# Tuning a helical minibinder against a YaeQ family protein

The target is a bacterial protein of the YaeQ family. The site is a stretch of beta strands and neighbouring loops, where aromatic and other nonpolar side chains lie among polar and acidic ones.

Target sequence: MALKSTIYKAELQIADMDRHYYADHALTVARHPSETDDRMMVRIVAFALFAHERLEFCKGLSDVDEPDLWQKDLTGAIDVWIEAGQPDERRISKASGRAGQVTVIAYGGKTSDIWWQGVRSKVERLRNVQVLSLADGVATALGQLAERTMRLQCTVQDGAAWISSADHDPVAVEWTVLKARADA

Starting minibinder, 90 residues: SESNRALVEYFARLLKQHIDRLEELKGEEKPKKEDVERLKRLVQFHFKHHKKHFSKIPPLKDAREYFDREVNELLKRIDEFIKEVEEMNN

A model of the two together, with the target as the first chain:
Amino acid sequence: MALKSTIYKAELQIADMDRHYYADHALTVARHPSETDDRMMVRIVAFALFAHERLEFCKGLSDVDEPDLWQKDLTGAIDVWIEAGQPDERRISKASGRAGQVTVIAYGGKTSDIWWQGVRSKVERLRNVQVLSLADGVATALGQLAERTMRLQCTVQDGAAWISSADHDPVAVEWTVLKARADA
Amino acid sequence: SESNRALVEYFARLLKQHIDRLEELKGEEKPKKEDVERLKRLVQFHFKHHKKHFSKIPPLKDAREYFDREVNELLKRIDEFIKEVEEMNN
């Protein structure tokens, strides 16, 4: 089976009023053949919420040893590791040992709830791991924005976030914190 | 401060993008009412959030007042164009 990623381009304008972060990013995102538009858009939202000059998209689904996003320091040490979806406990534990901090951005409604019940007891012991769960329907709404060339605005204010574009009304990116980092 | 300047510059770029979008729609042969109405909702959405944020930053009072005036003028122009599009479709 020949597996070829599809290349998407996104001009992402970020106004994060909670962090006082205002920046434009020209993103090139490879969508793996097994990846849905919904998942790709969750990765872009993760980039917006955690944006930093050294944060970058990784191979994710194409490489078991890479997250969806990471941020490295100047020595190559991984400061931030970000996973989208429902990684198993073993993967989360390995990431916890490799990175300064880990964030999982779960989605999928009931399947995400079942996933969390299955990993919760072991993940809660990992001090540097945060788990966010997107509200039901958010990932699907984000997926409707996907197209080969996107111009997106991300607005963050008072703990709430939205993604907008010229052709769609803003999508509210709502989440709950299933687990906070203990070292925060 | 540097972050205050970045905020003002971001808002100025966003305002210009909305103005340019209105001019694009005005240049179309058959503009759709829904596209113009969406532009209005986007302008209202973005500037509501920025206005709330500016109100928390006293040194930016003049910038806030400037953007309030410009946004109100843009919304008026959008409303006028919505009426024009309605008349074109009738």

Every structure and outcome here is a computational prediction, with nothing measured experimentally.

At the start, the binder's first helix lies against target strand residues including Gln13, Tyr22 and Asp24. Its second helix covers target Trp162 and reaches the loops carrying Asp158 and Asp169. Each candidate makes substitutions in the binder, building on the best design so far, and is compared with that design.

## 1. Positions 13 and 42

Problem: What happens on changing arginine 13 to isoleucine and leucine 42 to methionine?

Solution: The candidate ranks far worse. Originally, Arg13 on the first helix forms a salt bridge with target Asp24, and Leu42 on the second rests against target Ala166 and Pro170. The new complex cannot be modelled reliably, and either substitution could be responsible.

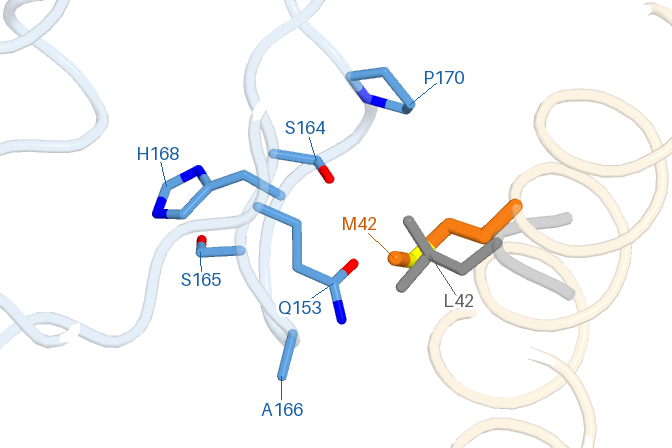
Leucine 42 (gray) to methionine (orange), with target residues including Ala166 and Pro170 in blue. The close-ups each come from a single predicted structure, whose polar contacts are dashed; the discussion ignores those that don't recur across predictions.

## 2. Positions 3 and 6

Problem: On the first helix, what about serine 3 to alanine and alanine 6 to glutamine?

Solution: The ranking is essentially unchanged, and neither is kept. Position 3 still only grazes target His20 and Tyr22, while Gln6 leans on that tyrosine as alanine did. Binder Tyr10 gains contacts without evident benefit.

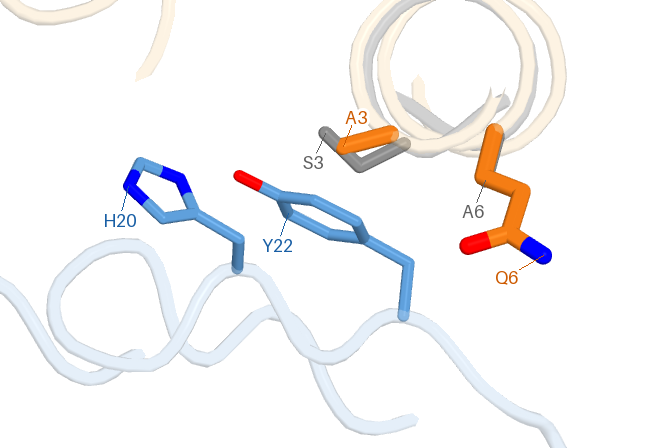
Serine 3 to alanine and alanine 6 to glutamine, beside target His20 and Tyr22.

## 3. Positions 21 and 45

Problem: How do arginine 21 to methionine and phenylalanine 45 to tyrosine fare?

Solution: They rank far worse, with no dependable placement on the target. Binder Arg21 originally just brushes target Asp167, whereas Phe45 sits against target Trp162 and Pro170. A hydroxyl may suit that nonpolar patch poorly, though its effect is not isolated.

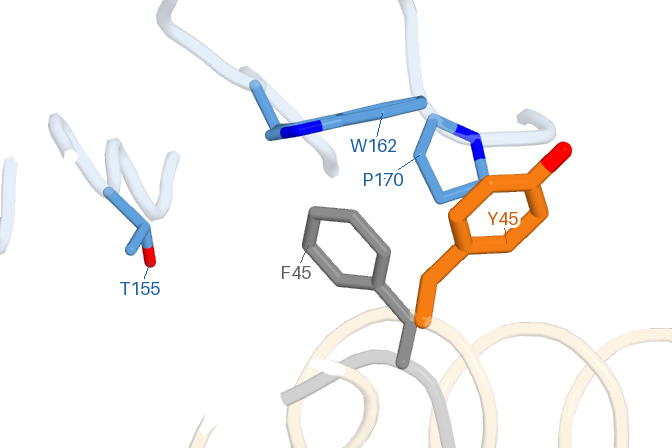
Phenylalanine 45 to tyrosine, near target Thr155, Trp162 and Pro170.

## 4. Positions 7 and 46

Problem: What follows from leucine 7 to tyrosine and histidine 46 to tyrosine, one on each helix?

Solution: The modelled interaction gets weaker. Tyr7 keeps the contact with target Tyr22, and Tyr46 still touches target Gln153 and hydrogen bonds to Ser164. However, binder Tyr10 and His49 lose some packing, suggesting that the added bulk shifts the helices.

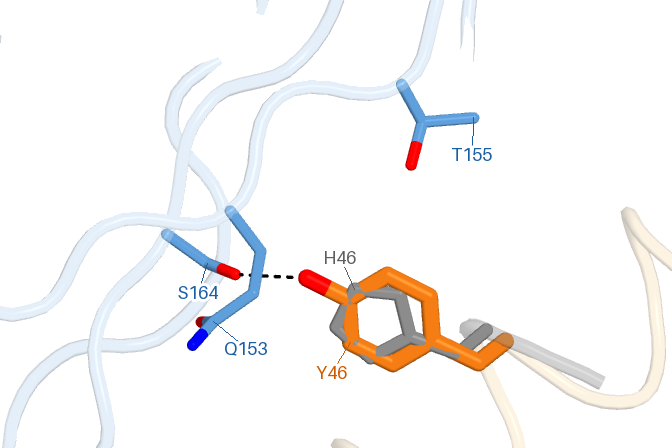
Histidine 46 to tyrosine, with target Gln153, Thr155 and Ser164.

## 5. Positions 13 and 41

Problem: What is the effect of arginine 13 to serine with arginine 41 to glutamate?

Solution: This pair ranks far worse and yields no trustworthy complex. The arginines originally form salt bridges with target Asp24 and Asp169, respectively. Serine is short and neutral, and glutamate would repel an aspartate, so lost charge pairing is a plausible cause.

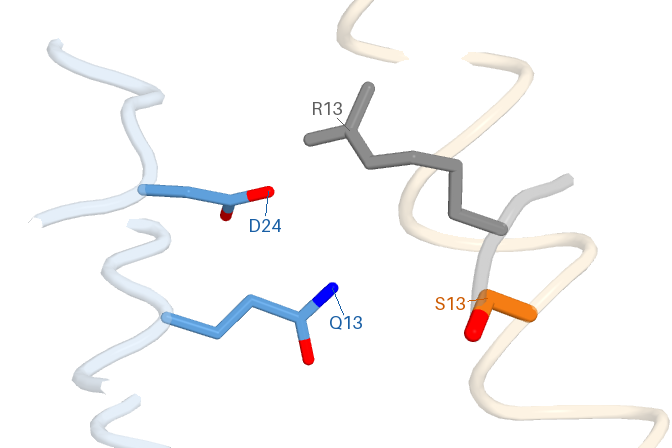
Arginine 13 to serine, near target Gln13 and Asp24.

## 6. Positions 3 and 13

Problem: Where do serine 3 to isoleucine and arginine 13 to tyrosine leave the design?

Solution: It ranks far worse. Ile3 now packs against target His20, but Tyr13 trades the salt bridge to target Asp24 for contact with target Gln13. Binder Tyr10 and His46 also lose packing. The new contacts apparently cannot cover these losses.

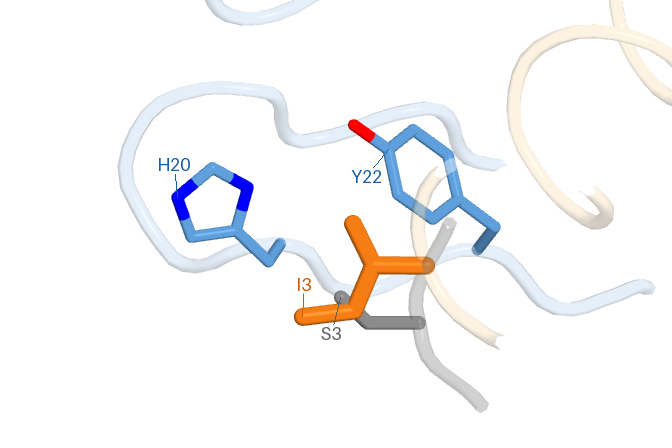
Serine 3 to isoleucine, beside target His20 and Tyr22.

## 7. Positions 7 and 42

Problem: What comes of leucine 7 to serine and leucine 42 to proline?

Solution: The result ranks far worse, and its position on the target is uncertain. The leucines originally supply nonpolar contact, Leu7 with target Tyr22 and Leu42 with target Ala166 and Pro170. Proline lacks a backbone amide hydrogen and may also distort the second helix.

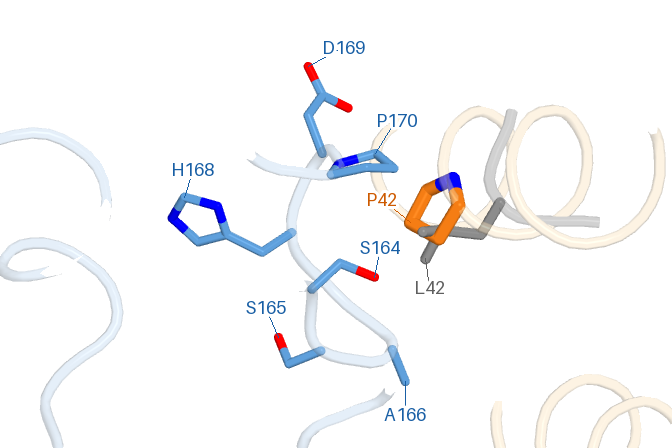
Leucine 42 to proline, by the target loop containing Ala166 and Pro170.

## 8. Positions 41 and 42

Problem: How does the design respond to arginine 41 to lysine and leucine 42 to alanine?

Solution: It ranks far worse, without a credible docked arrangement. Lysine keeps the charge that pairs with target Asp169 but has less reach, and alanine offers less surface to target Ala166 and Pro170. Charge alone seems insufficient at this loop.

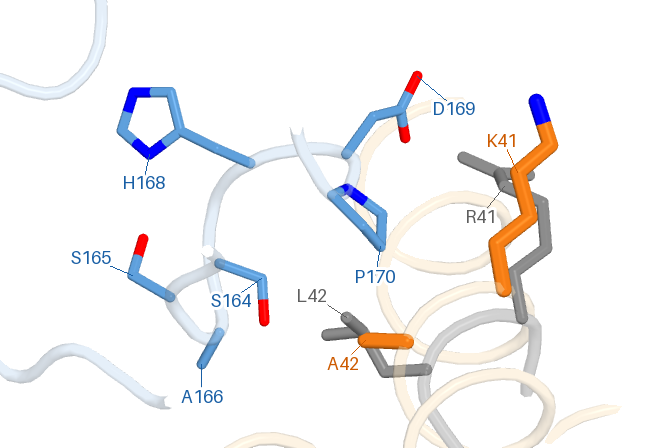
Arginine 41 to lysine and leucine 42 to alanine, near target Ala166, Asp169 and Pro170.

## 9. Positions 52 and 53

Problem: Further along the second helix, what about lysine 52 to arginine and histidine 53 to serine?

Solution: The modelled interaction gets much weaker. Arg52 preserves the salt bridge to target Asp158. Ser53 hydrogen bonds to target Gln157 but gives up histidine's packing against target Met17 and its hydrogen bond to Tyr22. Binder Tyr10 loses contacts too. The missing ring is a likely, though unproven, cause.

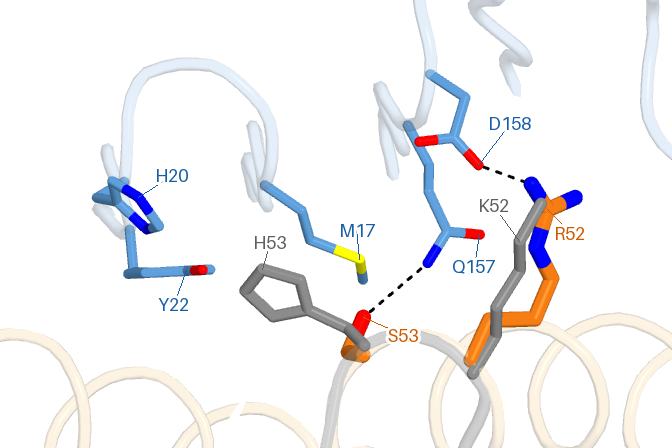
Lysine 52 to arginine and histidine 53 to serine, with target Met17, Tyr22, Gln157 and Asp158.

## 10. Positions 10 and 49

Problem: What do tyrosine 10 to phenylalanine and histidine 49 to proline do?

Solution: Together they rank worse. Phe10 retains packing along target Gln13, Ile14 and Ala15 and adds Thr155. Pro49 loses histidine's contacts with target Thr155, Gln157 and Trp162, including the hydrogen bonds to Gln157, and may bend the helix.

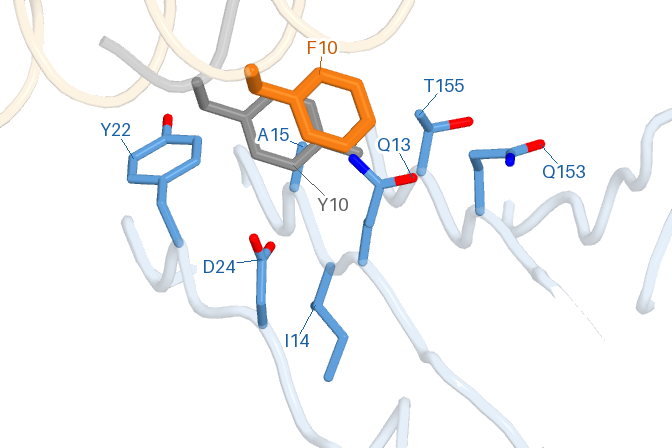
Tyrosine 10 to phenylalanine, among target residues including Gln13, Ile14, Ala15 and Thr155.

## 11. Positions 13 and 56

Problem: How does arginine 13 to lysine with lysine 56 to glycine compare?

Solution: A weaker interaction is predicted. Lys13 still pairs with target Asp24, but Gly56 drops the salt bridge to target Asp158, and binder Tyr10 and His46 lose packing. The missing charge, glycine's flexibility or lysine's different geometry could each contribute.

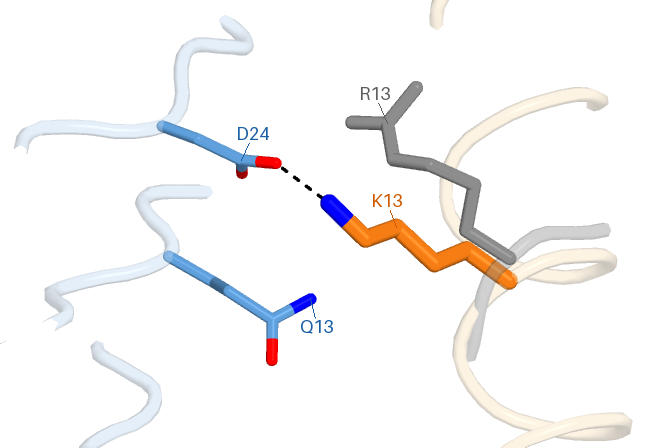
Arginine 13 to lysine, beside target Gln13 and Asp24.

## 12. Positions 49 and 50

Problem: What results from histidine 49 to phenylalanine and histidine 50 to tyrosine?

Solution: The candidate ranks about level, so the starting design stays. Phe49 keeps histidine's packing and the backbone hydrogen bond to target Gln157, loses the side-chain one, and reaches target Met17, which position 50 no longer touches. Gains and losses may cancel.

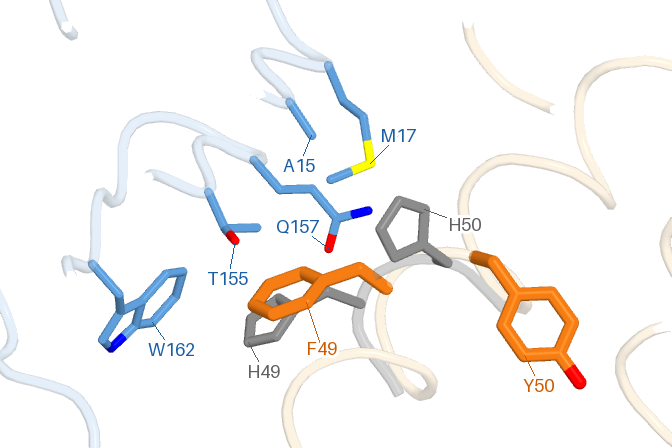
Histidine 49 to phenylalanine and histidine 50 to tyrosine, with target Met17, Gln157 and Trp162.

## 13. Positions 21 and 38

Problem: What happens with arginine 21 to glutamine and arginine 38 to lysine?

Solution: The design ranks far worse, and no reliable complex emerges. Arg38, on the second helix, originally lies against target Asp167 and His168, while binder Arg21 only skims that aspartate. These contacts do not readily explain so large a drop.

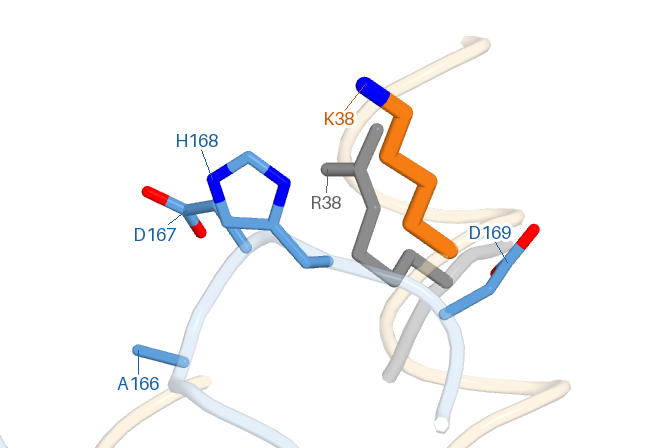
Arginine 38 to lysine, near target Asp167 and His168.

## 14. Positions 7 and 16

Problem: On the first helix, how do leucine 7 to alanine and lysine 16 to glutamine fare?

Solution: The candidate ranks far better and becomes the best design so far. Ala7 still touches target Tyr22, and position 16 has no lasting target contact before or after. Binder Tyr10 gains packing against target Tyr22 and a hydrogen bond to the backbone of target Gln13, while binder Lys52 adds contact with target Gln157.

A smaller residue at position 7 may let the helix settle more snugly. Neither substitution is tested alone, however, and the same Tyr10 contacts appear in candidate 2 without benefit, so they cannot be the whole explanation.

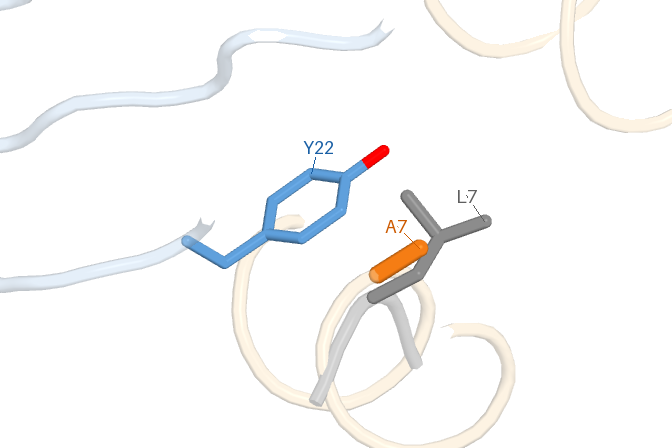
Leucine 7 to alanine, beside target Tyr22.

## 15. Positions 6 and 38

Problem: What follows from alanine 6 to isoleucine and arginine 38 to tyrosine?

Solution: The pair ranks far worse, leaving the binder's placement unresolved. Beforehand, Ala6 touches target Tyr22, and Arg38 lies against target Asp167 and His168, hydrogen bonding to the aspartate's backbone. A branched side chain or a rigid ring may fit these spots poorly.

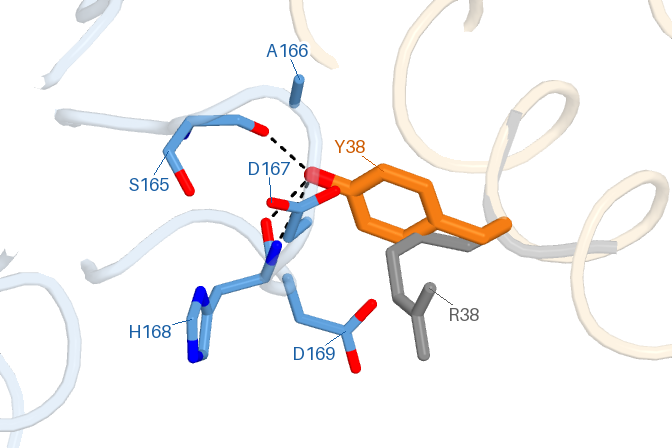
Arginine 38 to tyrosine, by target Asp167, His168 and Asp169.

## 16. Positions 42 and 45

Problem: Where do leucine 42 to glycine and phenylalanine 45 to tyrosine rank?

Solution: They rank far worse, with no convincing model of the complex. Leu42 and Phe45 together cover target Thr155, Trp162, Ala166 and Pro170. Removing one side chain and making the other more polar probably disrupts this packing, and glycine may loosen the helix.

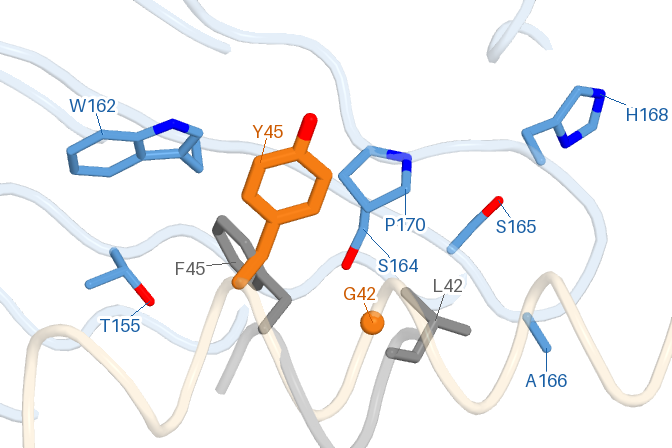
Leucine 42 to glycine and phenylalanine 45 to tyrosine, near target Trp162, Ala166 and Pro170.

## 17. Positions 28 and 38

Problem: What is the effect of glutamate 28 to leucine and arginine 38 to leucine?

Solution: The modelled interaction gets stronger, and both are kept. Leu38 gives up the hydrogen bond to the backbone of target Asp167 but extends its packing from Asp167 and His168 to Asp169. Position 28, in a binder loop, has no persistent target contact either way. Leucine may fit the target loop better, though removing Glu28's negative charge could also help against an acidic site.

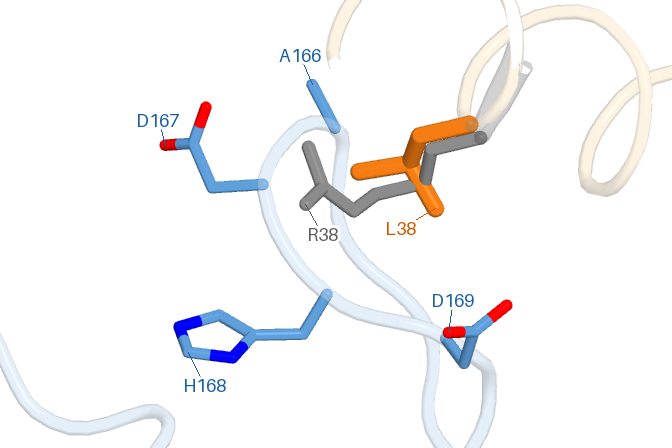
Arginine 38 to leucine, with target Asp167, His168 and Asp169.

## What this target wants from a binder

Candidate 17 is the best overall and ranks far better than the start. It carries leucine 7 to alanine, lysine 16 to glutamine, glutamate 28 to leucine and arginine 38 to leucine, and its interface is predicted with confidence.

Final sequence: SESNRAAVEYFARLLQQHIDRLEELKGLEKPKKEDVELLKRLVQFHFKHHKKHFSKIPPLKDAREYFDREVNELLKRIDEFIKEVEEMNN

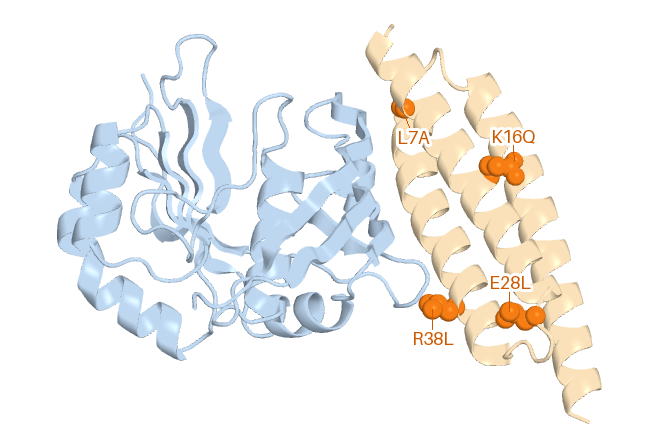
The final complex, with the target pale blue, the binder pale orange and the substituted side chains as orange spheres.

Because substitutions come in pairs, preferences at single positions are inferences. On the binder's first helix, the predictions favor a small Ala7 beside target Tyr22, an aromatic Tyr10 along the strand, and Arg13 opposite target Asp24.

On the second helix, they favor nonpolar Leu38, Leu42 and Phe45 against target Trp162 and the loop from Ala166 to Pro170. Binder His46 and His53 combine packing with hydrogen bonds, and position 49 appears to suit a ring, either histidine or phenylalanine. Positive charges complete this face: binder Arg41 meets target Asp169, while binder Lys52 and Lys56 meet target Asp158.

The predictions disfavor candidates that remove these salt bridges, put proline or glycine in the second helix, replace Leu42, or add a hydroxyl to Phe45.